# Designing a nanobody against an arginine-rich site on an RNA-binding protein

The site on this RNA-binding protein is largely helical and mixes small hydrophobic side chains with many arginines. A binder must bury the former without stranding the latter, whose charges are costly to remove from water.

Target sequence: MATQKFMGRNQLVARLGAQVGSPEKATAILKARGDMDASGALTSKGKKRDSMTAAERAKDRAARASGKSPAKFSYNPKTNTAKLKGF

Starting nanobody: QVQLQESGGGLVQAGDSLRLSCAASGRTFLLIIMGWFRQAPGKEREFVAGIFANGKNIHYADFVKGRFTISRDNVKNTVYLQMNSLKPEDTAVYYCAASTETVIDFTQGDFDYWGQGTQVTVSS

Predicted structure:
């Protein structure tokens, strides 16, 4: 699967807003997650997240759920999942 | 955080209908999507249906299209799965799932929060 291209703050807010019902709700979520600062700009975390590939996102999700580093996971592109290496 | 609680599972006969509910509590405004997975003994947990927080973007797995309907009550932060024309192969533990991030492939790895599961058994 080709890596999806993310075009920065405005497209992120528009896409998320369509999914959650409004751009205001989207910005509230992004601020609460630490991806956007009070001024409405993406934080360093938000910029990294916005630029992640499918593999990086899958590893990041697995890492947050387990408390382990993303580097400890391997990506399966057929299922879009990440599992601990050696499993 | 977010907590998910399923209800509505049970034992039914083939051809029957059953309605599952999943109530979300906690910081529910962070949820972008809620949905359902199922897992039969010896099988992988598989996606059934999902609904985005806008209440309009809905996705079904191919095997349940036309028989199951997902819906959402945003006031109650509750998602429902109406299951009609049930078959013995629908027998599984059904899990409510939710994500605070955009879901790409509707795989279990995309979802951050899970309920404990509710058993659905369909006898022939």
């Amino acid at each position: 699967m080709a890596t999806q291209k993310f075009m920065g703050r405005n497209q992120l807010v528009a896409r998320l807003g369509a999914q959650v019902g409004s751009p205001e709700k989207a910005t509230a979520i992004l601020k609460a997650r630490g991806d956007m600062d009070a001024s409405g700009a993406l934080t360093s975390k938000g910029k990294k997240r916005d630029s992640m590939t499918a593999a990086e996102r899958a590893k990041d999700r697995a890492a947050r759920a387990s408390g382990k580093s993303p580097a400890k996971f391997s990506y399966n592109p057929k299922t879009n999942t990440a599992k601990l290496k050696g499993f | 955080q977010v907590q998910l609680q399923e209800s509505g599972g049970g034992l039914v006969q083939a051809g029957d209908s059953l309605r599952l509910s999943c109530a979300a509590s906690g910081r529910t405004f962070l949820l972008i999507i809620m949905g359902w997975f199922r897992q039969a003994p010896g099988k992988e947990r598989e996606f059934v249906a999902g609904i985005f927080a806008n209440g309009k973007n809905i996705h079904y797995a191919d095997f349940v299209k036309g028989r199951f309907t997902i819906s959402r009550d945003n006031v109650k932060n509750t998602v429902y799965l109406q299951m009609n024309s049930l078959k013995p192969e629908d027998t599984a533990v059904y899990y409510c799932a939710a994500s605070t991030e955009t879901v790409i492939d509707f795989t279990q790895g995309d979802f951050d929060y899970w309920g404990q599961g509710t058993q659905v058994t369909v006898s022939s």

Residues are numbered sequentially along each chain, not by an antibody scheme. All structures and effects on binding are computational predictions, not measurements. Each variant was built on the baseline, the best design up to that point, and compared with it.

## 1. Thr100Val

Introducing Thr100Val into CDR3 left predicted binding essentially unchanged, and it was not kept. Both residues hydrogen-bonded to the target's Arg33 through their backbone, which probably made the threonine hydroxyl dispensable.

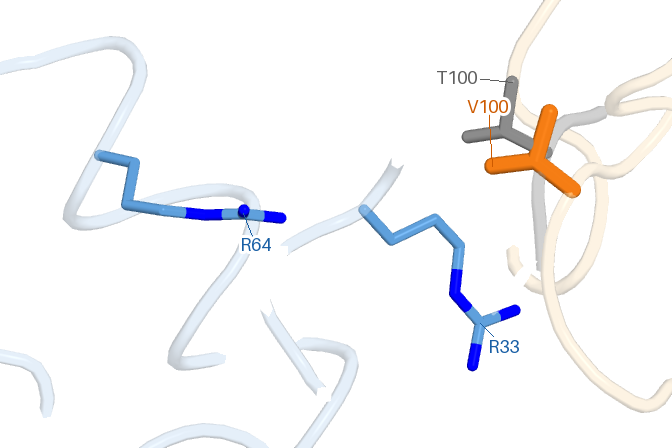
Thr100Val beside target Arg33 and Arg64, with the old side chain gray, the new one orange and target residues blue. Only one of the repeated predictions is pictured each time, with dashes for its possible hydrogen bonds; a bond that most other predictions lack is treated as absent in the text.

## 2. Phe52Tyr + Thr107Ser

The predicted outcome of Phe52Tyr + Thr107Ser was a loss, so the baseline stood. In CDR2, Phe52 had rested against the target's Gln19, while Thr107 in CDR3 had only grazed target Thr79 and Asn80. The variant could not be placed reliably, and neither mutation could be singled out.

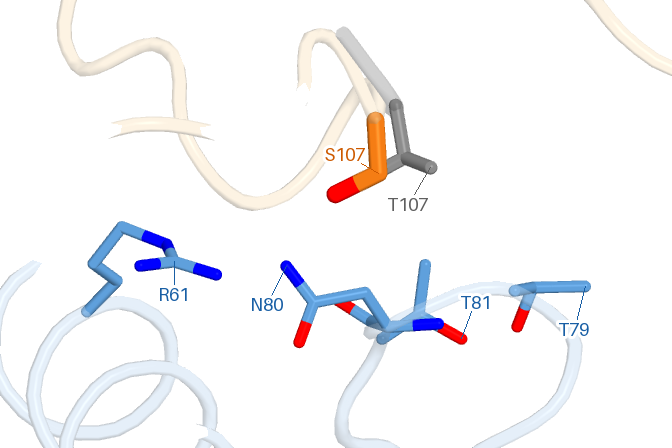
Thr107Ser laid onto the earlier pose, near target Arg61, Thr79, Asn80 and Thr81.

## 3. Thr102Leu

With Thr102Leu in CDR3, predicted binding improved, giving a new baseline. Threonine had hydrogen-bonded to the target's Gln19, whereas leucine lay against Met7, Arg15, Leu16 and Gln19, and the binder's Val103 backbone now bonded to Gln19. The added nonpolar burial apparently outweighed polar losses elsewhere, including the salt bridge from binder Glu101 to target Arg64.

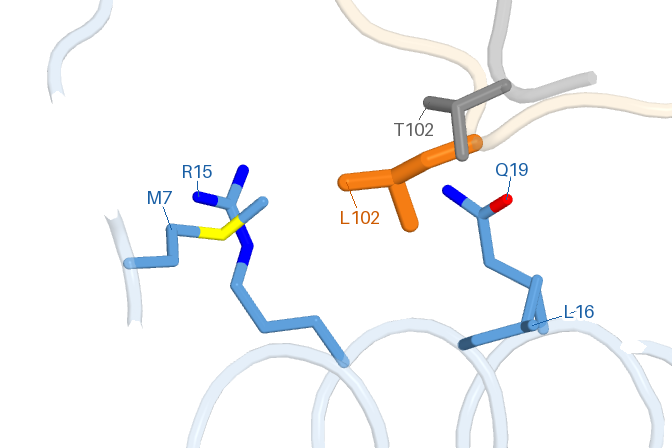
Thr102Leu with target Met7, Arg15, Leu16 and Gln19.

## 4. Val103Glu

The modelled grip of the Val103Glu variant loosened sharply, and it was dropped. The CDR3 valine had made a backbone hydrogen bond to the target's Gln19. No reliable pose emerged with glutamate, so contacts could not explain the loss.

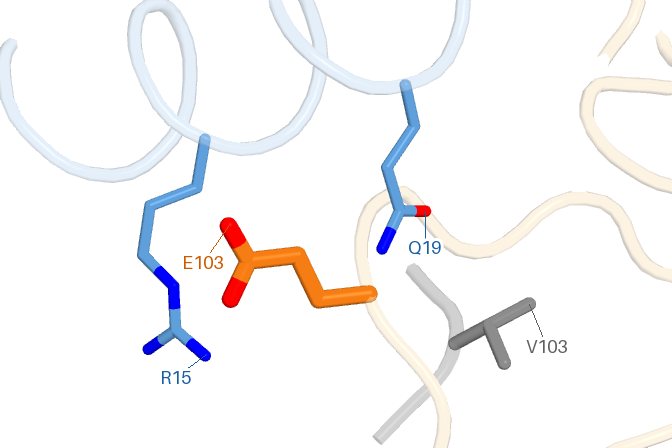
Val103Glu laid onto the earlier pose, near target Arg15 and Gln19.

## 5. Ile32Val

Ile32Val, in CDR1, helped predicted binding and was carried forward. Valine stayed against the target's Leu16, Gln19 and Val20 but gave up Ile29. Elsewhere, binder Glu44, Glu101 and Thr107 gained contact with target Thr79, Arg33 and Asn80, respectively. The smaller side chain may have let the nanobody seat more comfortably.

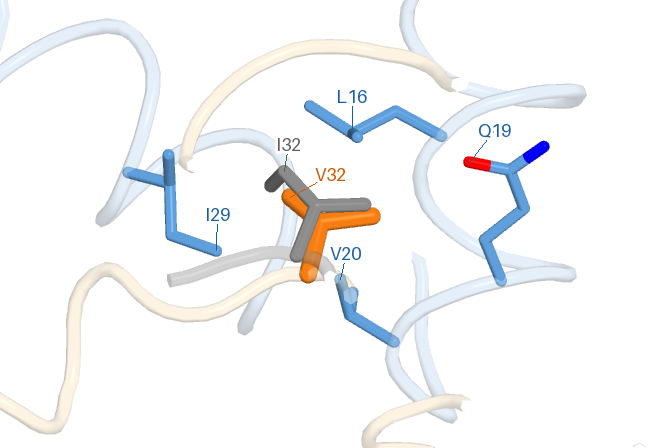
Ile32Val among target Leu16, Gln19, Val20 and Ile29.

## 6. Leu102Asp + Val103Glu

Introducing Leu102Asp + Val103Glu improved predicted binding, and both entered the baseline. The pose shifted. Asp102 gave up much of leucine's nonpolar contact but still touched the target's Leu16 and formed a salt bridge with Arg33. Glu103 traded the backbone bond to target Gln19 for one to Arg64, and paired with Arg15 and Arg57.

Glu103 had fared badly beside Leu102, so its effect depended on its neighbor. Together, the acids plausibly favored a pose that brought them within reach of the arginines. Leu102Asp was not tested alone.

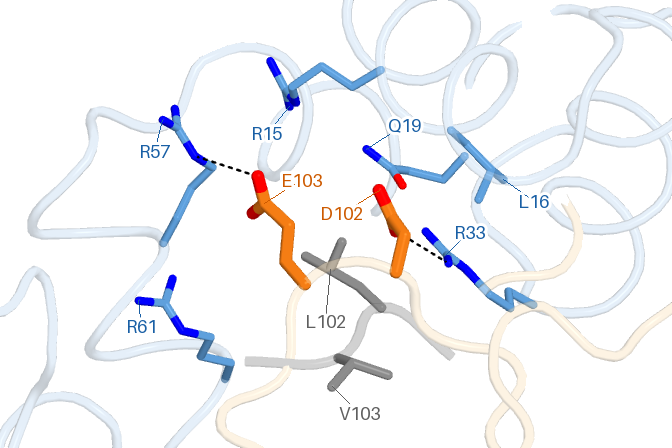
Leu102Asp + Val103Glu, with the old binder laid onto the new pose, among target Arg15, Leu16, Gln19, Arg33, Arg57 and Arg61.

## 7. Asp105Glu

The predicted outcome of Asp105Glu was a large loss, and it was discarded. The CDR3 aspartate had lain against the target's Arg61 in a salt bridge, but glutamate found no stable contact. Binder Glu101 switched from target Arg33 to Arg61, approaching the like-charged Asp60. With charge conserved, the extra length was the likely problem.

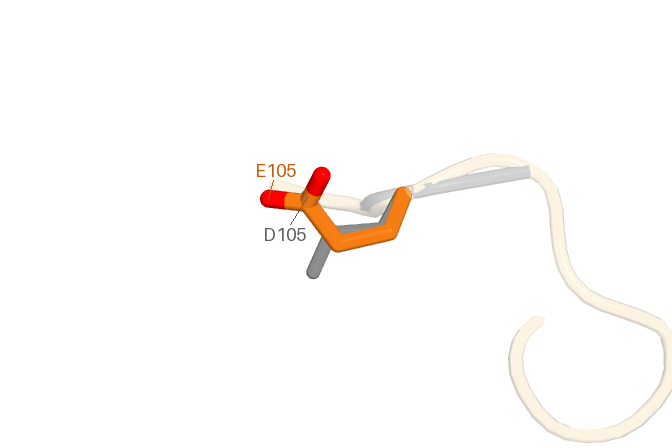
Asp105Glu, with the old binder laid onto the new pose and no target residue close enough to draw.

## 8. Phe29Leu

With Phe29Leu in CDR1, predicted binding held steady, and the baseline kept phenylalanine. The ring had touched the target's Ala28, and leucine touched Lys25 instead. An aromatic group did not seem essential here.

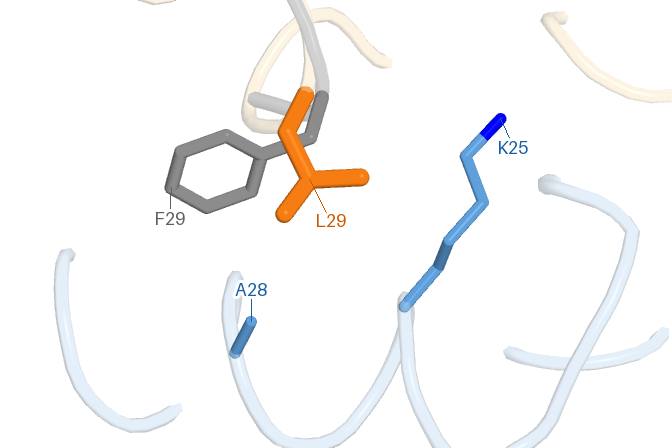
Phe29Leu near target Lys25 and Ala28.

## 9. Glu101Phe + Asp105Gly

The modelled grip of Glu101Phe + Asp105Gly loosened greatly, and neither was kept. Glu101 had formed salt bridges with the target's Arg33, Arg49 and Arg64. Phenylalanine lay among these and Arg61 without offering a countercharge, while Gly105 forfeited the pairing with Arg61. Binder Asp102 also lost target Arg33. Missing charge was the probable cause, though each mutation's share was unknown.

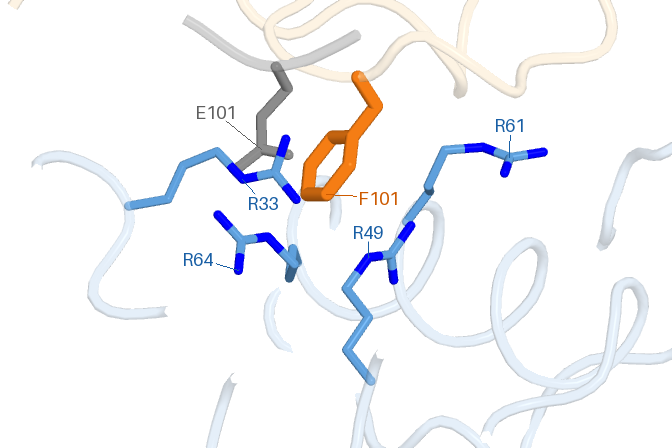
Glu101Phe among target Arg33, Arg49, Arg61 and Arg64.

## 10. Gly109Arg

Gly109Arg, in CDR3, hurt predicted binding and was set aside. Glycine had skimmed the target's Arg64 and Ala65. Arginine leaned on Ala65, but binder Glu101 lost its salt bridge to target Arg64. A bulky cation may have been unwelcome beside this positive surface.

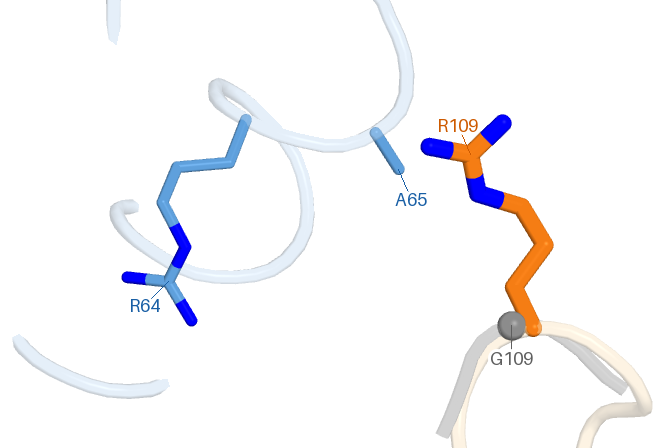
Gly109Arg beside target Arg64 and Ala65.

## 11. Asn54Leu

When Asn54Leu was introduced into CDR2, predicted binding improved, and the variant became the baseline. Asparagine had hydrogen-bonded to the backbone of the target's Ala18 and Gln19. Leucine instead covered Gln19, Val20 and Gly21, and binder Glu103 gained a salt bridge to target Arg61. Nonpolar cover at this helix end was apparently worth more than the hydrogen bonds.

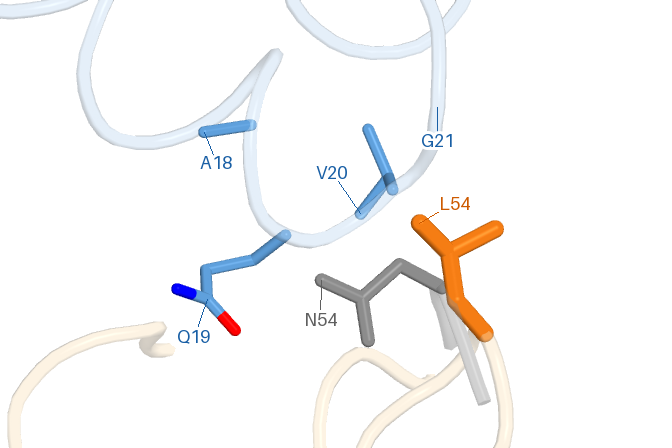
Asn54Leu with target Ala18, Gln19, Val20 and Gly21.

## 12. Val32Ile

The predicted outcome of the reversion Val32Ile was a large loss, so valine stayed. Valine had nestled against the target's Leu16, Val20 and Ile29, whereas isoleucine reached only Ile29. CDR3 contacts with target Gln19, Arg33 and Arg64 were lost too. Valine had now been favored in both backgrounds, suggesting little room for the extra carbon.

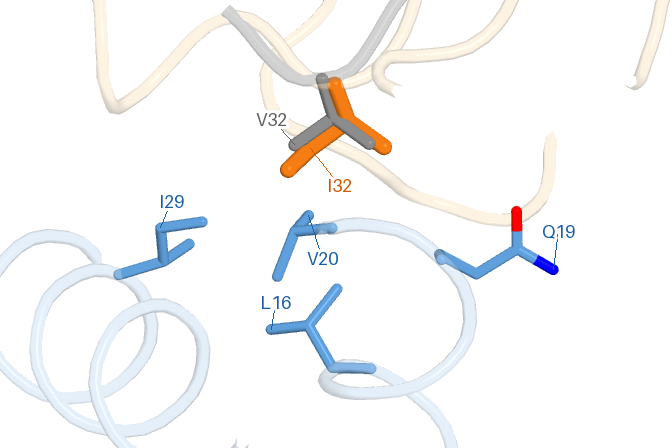
Val32Ile among target Leu16, Gln19, Val20 and Ile29.

## 13. Glu101Asp

With Glu101Asp, predicted binding deteriorated, and the baseline was retained. Aspartate kept the salt bridges to the target's Arg33 and Arg49 but lost Arg64, probably for lack of reach. Binder Glu103 also left target Arg61 and picked up Arg15 and Arg49, which evidently did not compensate.

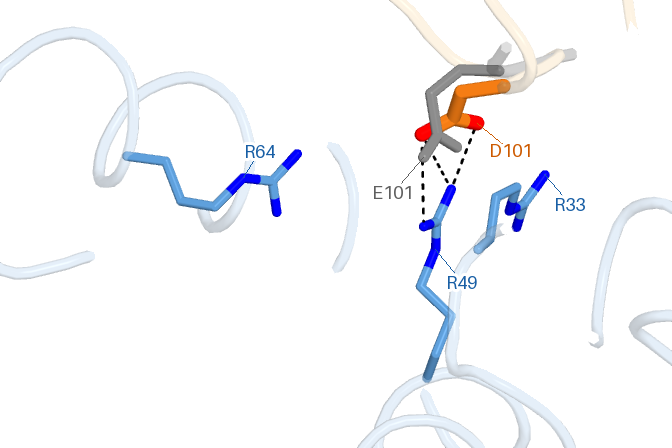
Glu101Asp with target Arg33, Arg49 and Arg64.

## 14. Asp110Asn

The modelled grip of the Asp110Asn variant loosened markedly, and it was not adopted. Both CDR3 residues only brushed the target around Arg61 and Ala65, so their direct contacts explained little. Binder Asp102 did switch from target Arg33 to Arg15. The lost charge may have mattered through long-range attraction or loop shape.

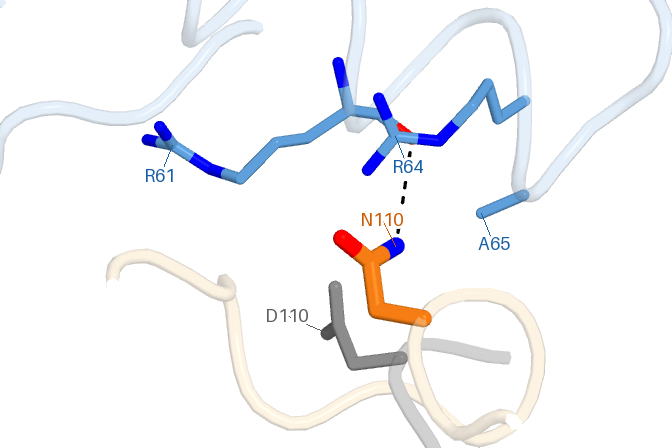
Asp110Asn near target Arg61, Arg64 and Ala65.

## 15. Thr100Val + Glu101Asp

Thr100Val + Glu101Asp hurt predicted binding, and the pair was dropped. Val100 preserved threonine's contacts with the target's Arg33, but Asp101 paired only with Arg49, losing Arg33 and Arg64. The earlier single mutations pointed to the shortened acid as the likelier cause.

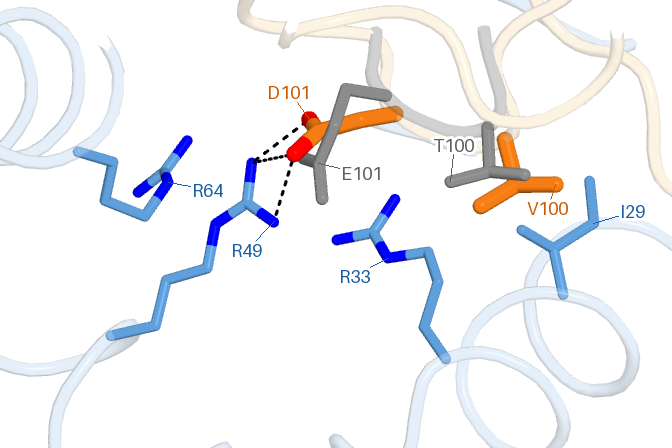
Thr100Val + Glu101Asp with target Ile29, Arg33, Arg49 and Arg64.

## 16. Asp102Tyr

Introducing Asp102Tyr weakened predicted binding severely, so aspartate remained. Tyrosine spread over the target's Leu12, Arg15, Leu16 and Gln19 but gave up the salt bridge to Arg33. Leucine had helped here before the pose shifted. In the later arrangement, charge seemed to matter more than burial, although the ring may also have been too bulky.

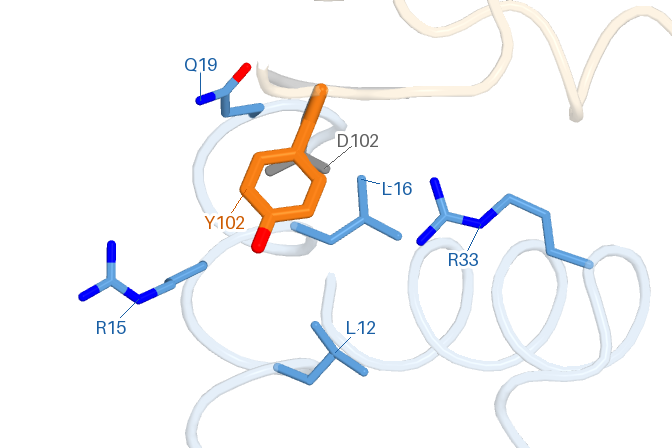
Asp102Tyr with target Leu12, Arg15, Leu16, Gln19 and Arg33.

## 17. Glu103Ile

The predicted outcome of Glu103Ile was a large loss, and glutamate was kept. It had formed salt bridges with the target's Arg57 and Arg61, whereas isoleucine merely rested on Arg15. Binder Glu101 and Asp102 both lost target Arg33, despite new pairings elsewhere. This supported the inference that the acids at 102 and 103 worked as a unit.

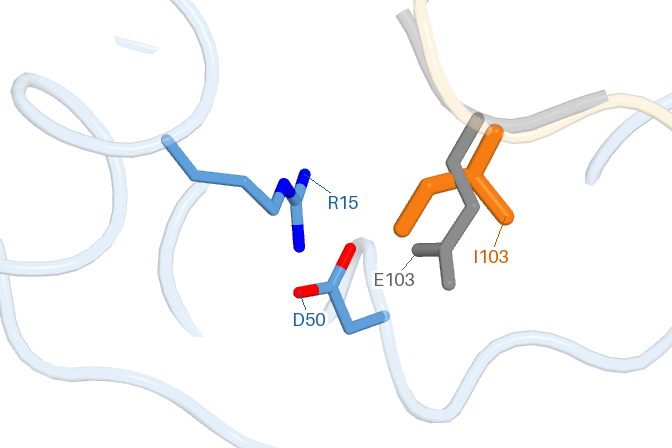
Glu103Ile, with the old binder laid onto the new pose, near target Arg15 and Asp50.

## 18. Leu54Phe

With Leu54Phe, predicted binding deteriorated sharply, and leucine stayed. Phenylalanine still touched the target's Val20 and Gly21 but lost Gln19. Binder Ala53 came away from target Val20, and binder Glu101 lost its salt bridge to target Arg64. The larger, rigid ring probably fitted this helix end less well.

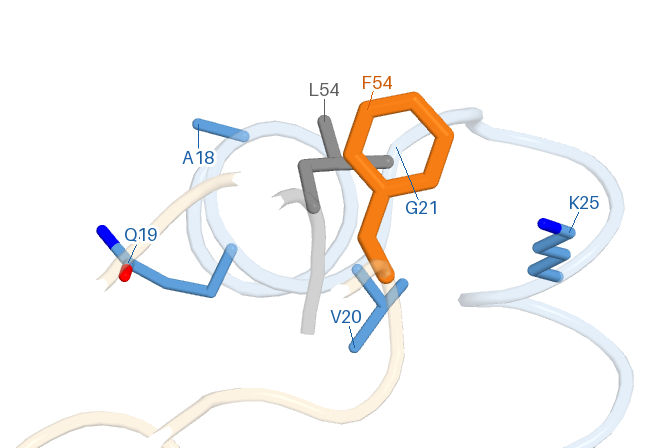
Leu54Phe with target Ala18, Gln19, Val20, Gly21 and Lys25.

## The best design and what the target favors

The best design came from variant 11 and differed from the start by Ile32Val + Asn54Leu + Thr102Asp + Val103Glu. Its interface was modelled with confidence, and its predicted binding was far better than the start's.

Final sequence: QVQLQESGGGLVQAGDSLRLSCAASGRTFLLVIMGWFRQAPGKEREFVAGIFALGKNIHYADFVKGRFTISRDNVKNTVYLQMNSLKPEDTAVYYCAASTEDEIDFTQGDFDYWGQGTQVTVSS

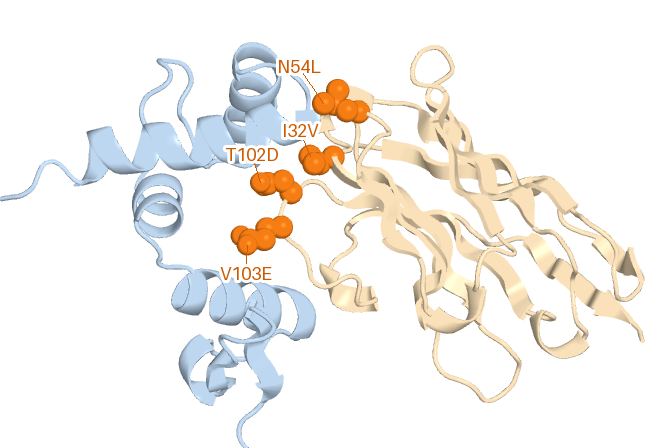
The final complex, with the target pale blue, the binder pale orange and side chains that differ from the start as orange spheres.

The predictions favored modest aliphatic side chains on the target's nonpolar patch: binder Val32 against Leu16, Val20 and Ile29, and binder Leu54 over Gln19 to Gly21. Binder Phe29, Phe52 and Ala53 completed this face. Position 29 tolerated leucine, and position 100, which bonded through its backbone, tolerated valine.

Against the target's arginines, they favored CDR3 acids of particular lengths: Glu101 for Arg33, Arg49 and Arg64, Asp102 for Arg33, Glu103 for Arg57 and Arg61, and Asp105 for Arg61. Glu103 was favored only with Asp102 beside it, and binder Asp110 was worth keeping despite its slight contact.

The predictions argued against extra bulk at binder positions 32 and 54, arginine at 109, neutralizing the CDR3 acids, and treating aspartate and glutamate as interchangeable.